Biochemist: This site on YaaA, an S4 domain-containing bacterial protein, mixes exposed loop backbone and small hydrophobic patches with charged side chains. A nanobody has to cover the greasy parts while satisfying the polar groups it takes away from water.

The target sequence is: MIKEIKLTSEYITLGQFLKKESIISSGGQAKWYLQDNPVLLNGIKENRRGKKLRSGDKLEINQETYELR

The starting nanobody is: QWQLVESGGGLVQAGGSLRLSCTASGFTLRNLTNGWYRQTAGNEREWVAFILSDGEIFYADSVKGRFTISRDNAKNTVYLQMNSLKPEDTAVYYCATTTIGRRNAETYWGQGTPVTVSS

Modelled complex:
Amino acid sequence: MIKEIKLTSEYITLGQFLKKESIISSGGQAKWYLQDNPVLLNGIKENRRGKKLRSGDKLEINQETYELR
Amino acid sequence: QWQLVESGGGLVQAGGSLRLSCTASGFTLRNLTNGWYRQTAGNEREWVAFILSDGEIFYADSVKGRFTISRDNAKNTVYLQMNSLKPEDTAVYYCATTTIGRRNAETYWGQGTPVTVSS
């Protein structure tokens, strides 16, 4: 199932996204989470919490797909 | 050894077509995430199209309606059919495959195949 997430600005970082979607409790957890949990950005492994996500990006996290618009 | 080898790039006039191929050796593409990405000098690689492990396909907005990704599991090959090419499609095209384990993922890249679209 694909979840659509509306951006309120030009971009959101991967760490901010994880917090916003309640995947992690605080931004400080992002680096640790990404080391142990696979995240794909547009089909590619992504482990950088500062990676900027923009409209049109597709994330796969915990077997769920997110579309940013 | 695990390899991805792209072919099919070259010089083409605007409005033309090219078909890129990416053949895997040493592993099977079936049920992996496979995709095409492109890069111009001084810029980050951008995604063009990819197939998720469950078979779902996505295209970048800039190529929708013009490009088609497909996979031939018997030939262990992923294709990118590029039609109605524009000068802005000029880039080095890379294929990539991502394996997803329980607690990790690894992305493997091809060497790249250059595409030049002249006006």

Structural biologist: The structures are computed, and each edit's effect is inferred from those predictions rather than measured. Numbering runs sequentially along each chain, without an antibody scheme.

The starting binder gathers around the target's N42 to K45 loop, using Y37, W47 and W109 from its framework, T33 from CDR1, F50 from CDR2 and much of CDR3. Each mutant is made from the best design so far, the incumbent, and compared with it.

Biochemist: I'm thinking about I100V+R103H for the binder. Is it worth it?

Structural biologist: Probably not; binding is predicted to fall sharply. In CDR3, I100 rests against target L40 and R103 forms a salt bridge with target D36. The mutant has no reliable placement. Shortening a hydrophobic contact while giving up a charge pair may be too much, but this mutant cannot separate the two.

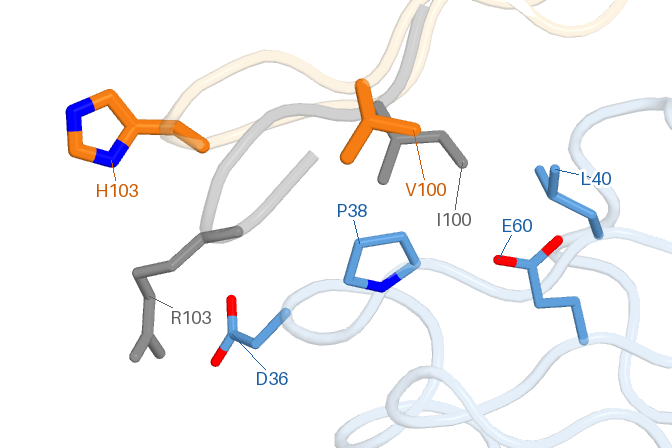
I100V+R103H is laid onto the earlier pose near target D36, P38, L40 and E60, with old side chains gray, new ones orange and target residues blue. In every panel, a dashed line is a polar contact in that particular model; the discussion ignores those that don't recur across predictions.

Biochemist: Does T33V+R103H strengthen binding?

Structural biologist: Yes, predicted binding improves, and this becomes the incumbent. V33 keeps threonine's contact with target G43 and adds target L40, plausibly because a methyl suits leucine better than a hydroxyl does. H103 trades the salt bridge for a hydrogen bond to the backbone of target D36. Neither edit earns sole credit, though that salt bridge appears dispensable here.

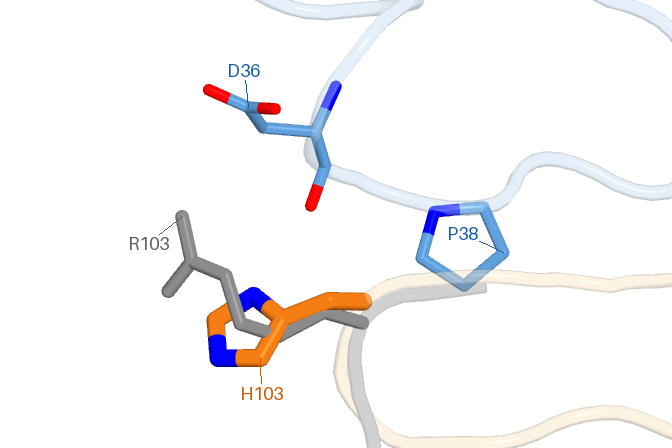
R103H is shown with target D36 and P38.

Biochemist: Would V33F+A105F tighten the binder's grip?

Structural biologist: No, the modelled grip is far weaker. V33 fits against target L40 and G43, while A105 in CDR3 touches target K45 and hydrogen-bonds to it through its own backbone. With both rings added, no convincing complex emerges, so I suspect crowding at one or both positions.

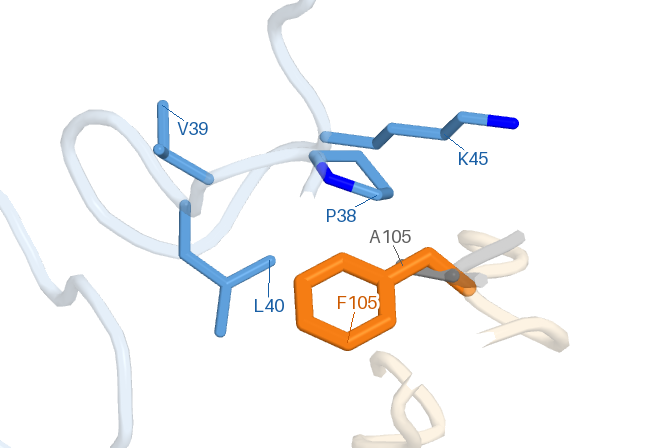
A105F is shown with target P38, V39, L40 and K45.

Biochemist: If we make F50H, do we lose affinity?

Structural biologist: Yes, predicted affinity falls steeply. F50 lies across target N42, G43 and K58, and with histidine the binder's position becomes uncertain. Glycine leaves backbone accessible to a flat ring, and a smaller, more polar ring probably covers it poorly.

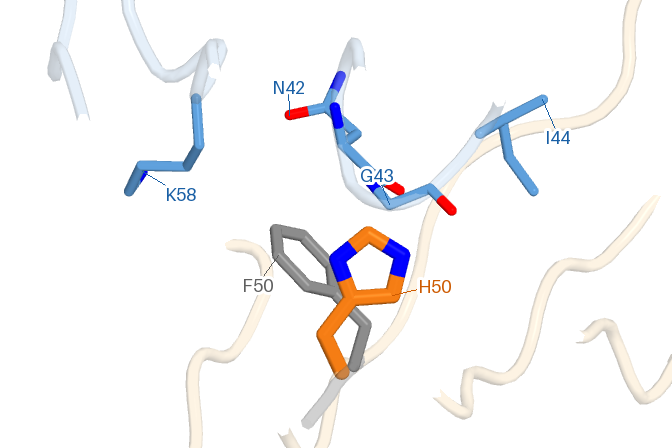
F50H is laid onto the earlier pose beside target N42, G43, I44 and K58.

Biochemist: Say whether F50M+F58G hurts or helps.

Structural biologist: It hurts badly in the prediction, leaving no dependable pose. Both CDR2 rings lean on target K58, and binder F58 also covers target I2. Methionine lacks a flat face and glycine has no side chain, so the pair likely dismantles a shared packing surface.

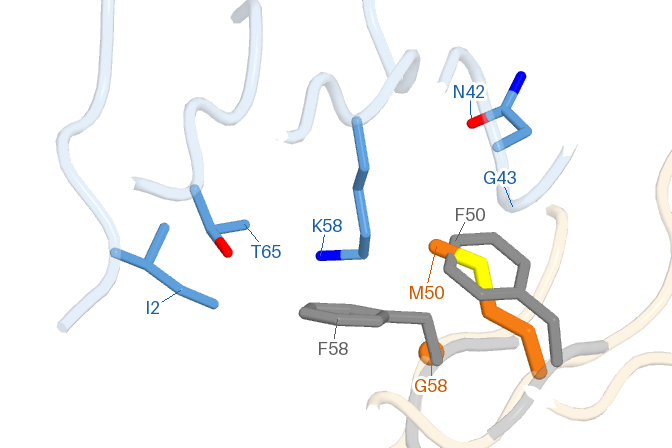
F50M+F58G is shown with target I2, N42, G43, K58 and T65.

Biochemist: How does F50N+A105D compare with the incumbent?

Structural biologist: It falls far short in computed affinity and cannot be placed reliably. Asparagine would cover less of target N42, G43 and K58 than the ring does. Aspartate might seem a partner for target K45, which A105 touches, but any such attraction fails to rescue this pair.

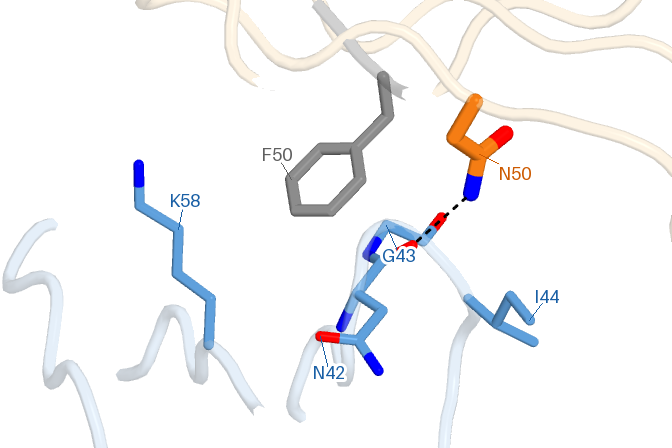
F50N is shown with target N42, G43, I44 and K58.

Biochemist: Is N104D worth making?

Structural biologist: Not for binding; little change is expected, so the incumbent stays. This CDR3 position only grazes target P38 with either side chain, and the added charge finds no partner.

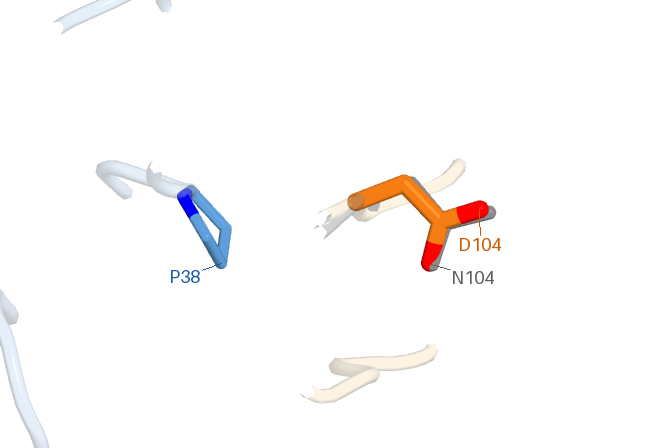
N104D is shown with target P38.

Biochemist: Does E56D strengthen binding to the target?

Structural biologist: No, predicted binding stays about the same, and the edit is dropped. E56 in CDR2 lies against target I2, whereas the shorter aspartate makes no consistent contact. The glutamate's packing apparently contributes little overall.

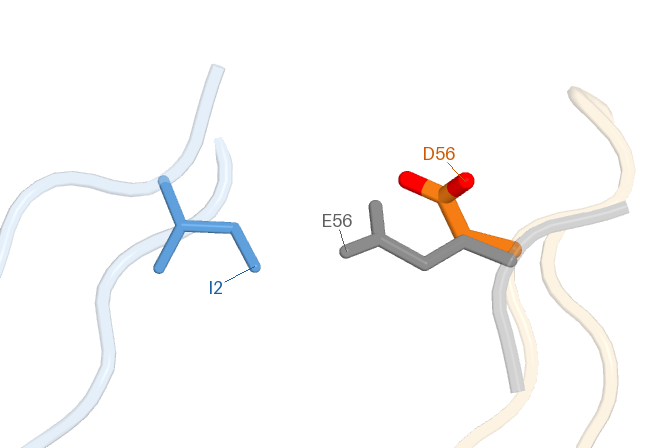
E56D is shown with target I2.

Biochemist: Would E56I strengthen the grip?

Structural biologist: Yes, modelled binding is stronger, and I56 joins the incumbent. A hydrophobic residue seems a better neighbour for target I2 than an acid. Yet isoleucine only brushes I2 where glutamate packs against it, so the contacts don't explain the gain.

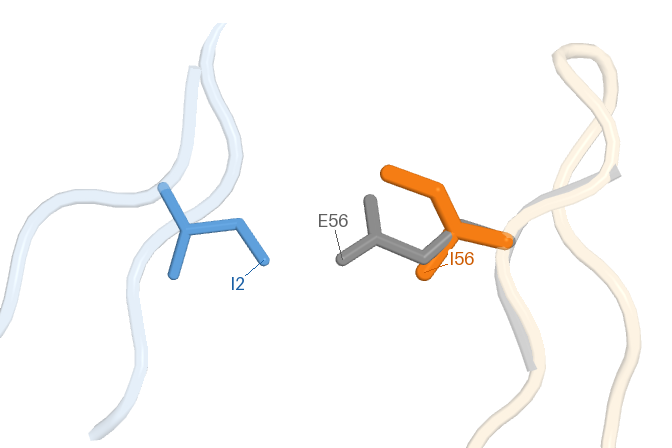
E56I is shown with target I2.

Biochemist: Do we lose affinity with F58L?

Structural biologist: Yes, a large loss is predicted. In the incumbent, binder F58 spans target I2, K58 and T65, while leucine keeps only K58. Hydrophobicity alone seems insufficient, since bridging these strand residues probably takes the ring's breadth.

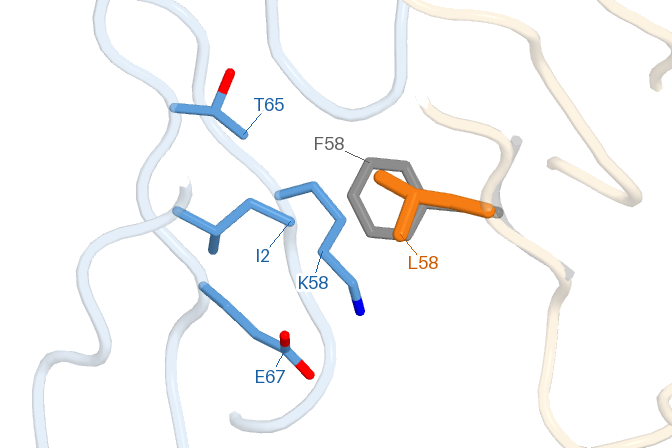
F58L is shown with target I2, K58, T65 and E67.

Biochemist: Does F50Q+N104M hurt or help?

Structural biologist: It hurts predicted binding severely, and no trustworthy arrangement remains. Glutamine puts a flexible amide where the ring covers target N42, G43 and K58, while N104 has only a glancing contact with target P38 to lose. The earlier single edits make F50Q the likelier cause, although N104M is untested alone.

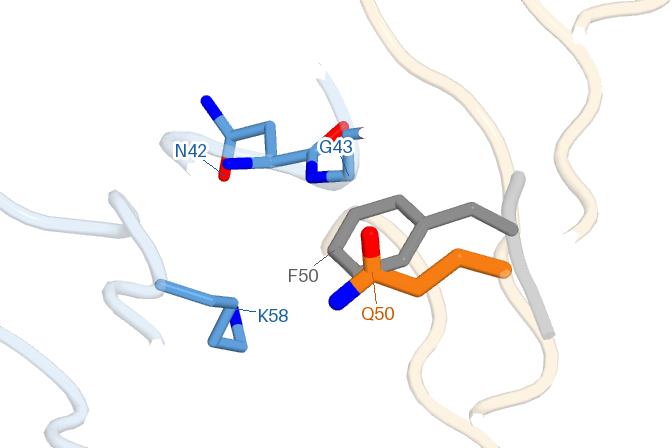
F50Q is shown with target N42, G43 and K58.

Biochemist: How does the affinity of L52S+R102L compare with the incumbent's?

Structural biologist: It outperforms the incumbent in the prediction, and both edits carry forward. In CDR2, L52 skims target E60 and T65, and serine skims only E60. In CDR3, residue 102 hardly meets target D36 and P38 either way. The notable change is at binder S53, which now hydrogen-bonds to target E60 through both backbone and side chain. A smaller neighbour may let it approach, though the edits aren't separated.

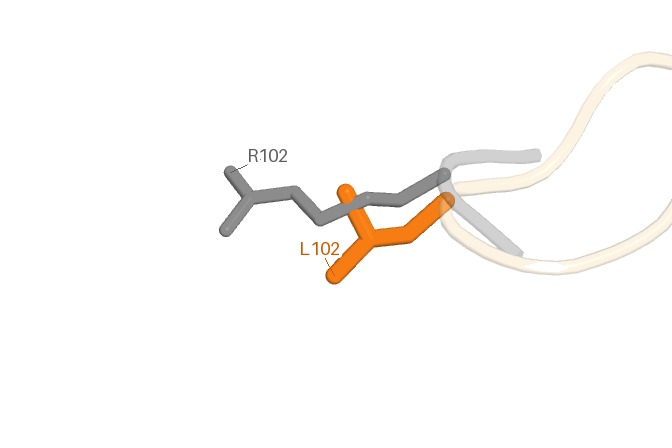
R102L is shown with no target residue close enough to be drawn.

Biochemist: I'm considering S52L+I100V. Is that worthwhile?

Structural biologist: Probably not; binding is predicted to fall. V100 keeps isoleucine's contacts with target P38 and L40. With leucine again skimming target E60 and T65, binder S53 loses its hydrogen bonds to E60, and binder I56 loses the packing it now has against target I2. That supports a small residue at 52, without clearing I100V.

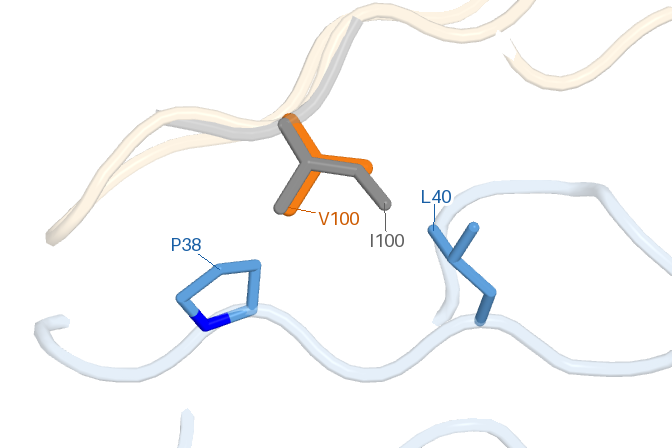
I100V is shown with target P38 and L40.

Biochemist: Does S52R+G101L make binding stronger?

Structural biologist: No, computed binding gets much weaker. Despite its opposite charge, arginine merely brushes target E60, as serine does. In CDR3, L101 loses glycine's faint contact with target P38. Binder S53 again loses its bonds to E60, and binder V33 leaves target L40, suggesting that added bulk shifts the fit.

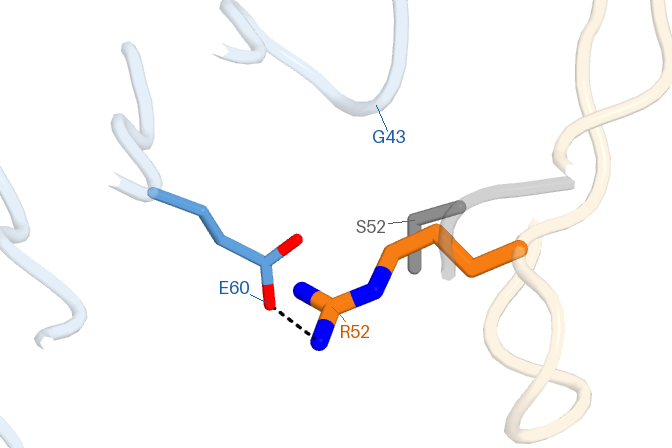
S52R is shown with target G43 and E60, with the old binder laid onto the new pose.

Biochemist: Would N104V+T107F improve the hold on the target?

Structural biologist: No, the predicted hold weakens greatly, with no well-defined complex. N104 is peripheral, near target P38, but T107 in CDR3 nestles against target I44 and hydrogen-bonds to the backbone of target K45. Phenylalanine removes the hydroxyl and adds bulk, which makes it my main suspect.

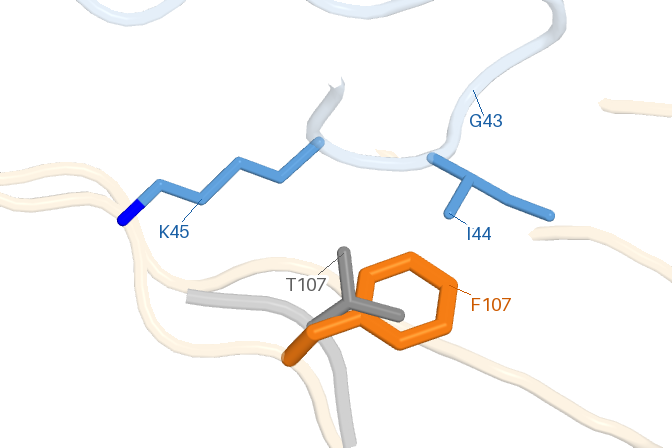
T107F is shown with target G43, I44 and K45.

Biochemist: If we make F50W+A105L, does it cost affinity?

Structural biologist: Yes, expected affinity drops a long way. W50 still covers target N42, G43 and K58, and L105 keeps alanine's contacts with target K45 while adding target P38. However, binder I100 comes away from target P38 and L40. Either larger side chain could be displacing it, so a local gain can hide a loss nearby.

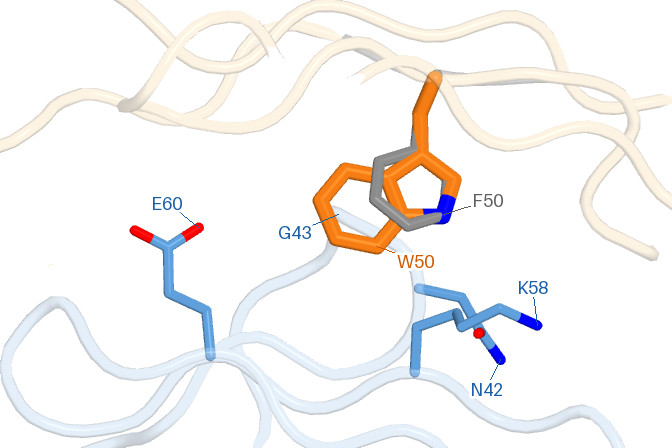
F50W is shown with target N42, G43, K58 and E60.

Biochemist: Say whether F58E+E106A helps or hurts.

Structural biologist: It hurts modelled binding heavily, and the pose is unresolved. Glutamate replaces the ring spanning target I2, K58 and T65, while alanine removes the salt bridge from E106 in CDR3 to target K45. Either loss could matter.

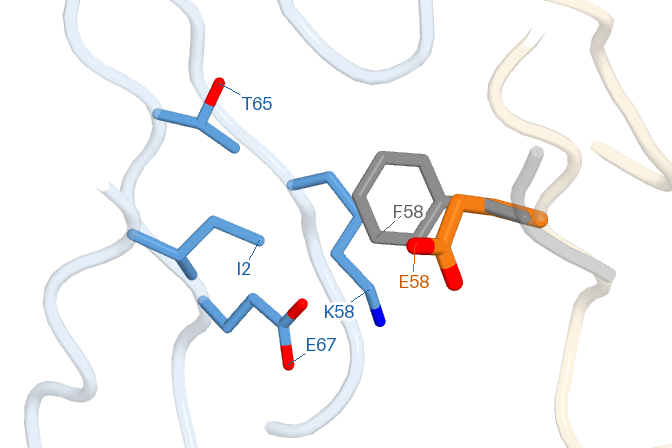
F58E is shown with target I2, K58, T65 and E67.

Biochemist: Which design comes out best overall?

Structural biologist: The one carrying T33V+L52S+E56I+R102L+H103 in place of R103, that is, the edits T33V+R103H, E56I and L52S+R102L combined. It is predicted to bind far better than the start, with a confidently modelled interface.

Its sequence is: QWQLVESGGGLVQAGGSLRLSCTASGFTLRNLVNGWYRQTAGNEREWVAFISSDGIIFYADSVKGRFTISRDNAKNTVYLQMNSLKPEDTAVYYCATTTIGLHNAETYWGQGTPVTVSS

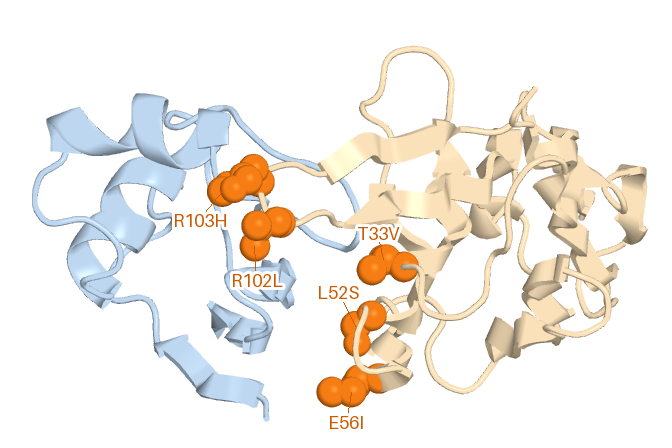
The whole final complex shows the target in pale blue and the binder in pale orange, with side chains that differ from the start as orange spheres.

Biochemist: What does this target want from a binder?

Structural biologist: The predictions favor hydrogen bonds to its exposed backbone, surrounded by closely fitted packing. Binder Y37, T98, T107 and H103 bond to the backbone of target N42, G43, K45 and D36, respectively. Binder W47 and W109 cover target N42 and I44, and binder E106 pairs with target K45, though none of these positions is tested alone.

The clearest preference is for phenylalanine at binder positions 50 and 58, both against target K58. Around them, the favored design has modest hydrophobic side chains, with V33 and I100 on target L40 and I56 by target I2. It keeps A105 small, and its serine at 52 seems to let S53 reach target E60. Binder position 104 tolerates aspartate without predicted benefit.

The predictions argue against replacing either phenylalanine, or assuming that a nearby opposite charge guarantees a salt bridge. More tentatively, since the evidence comes from paired edits, they disfavor extra bulk at binder positions 33, 52, 101, 105 and 107.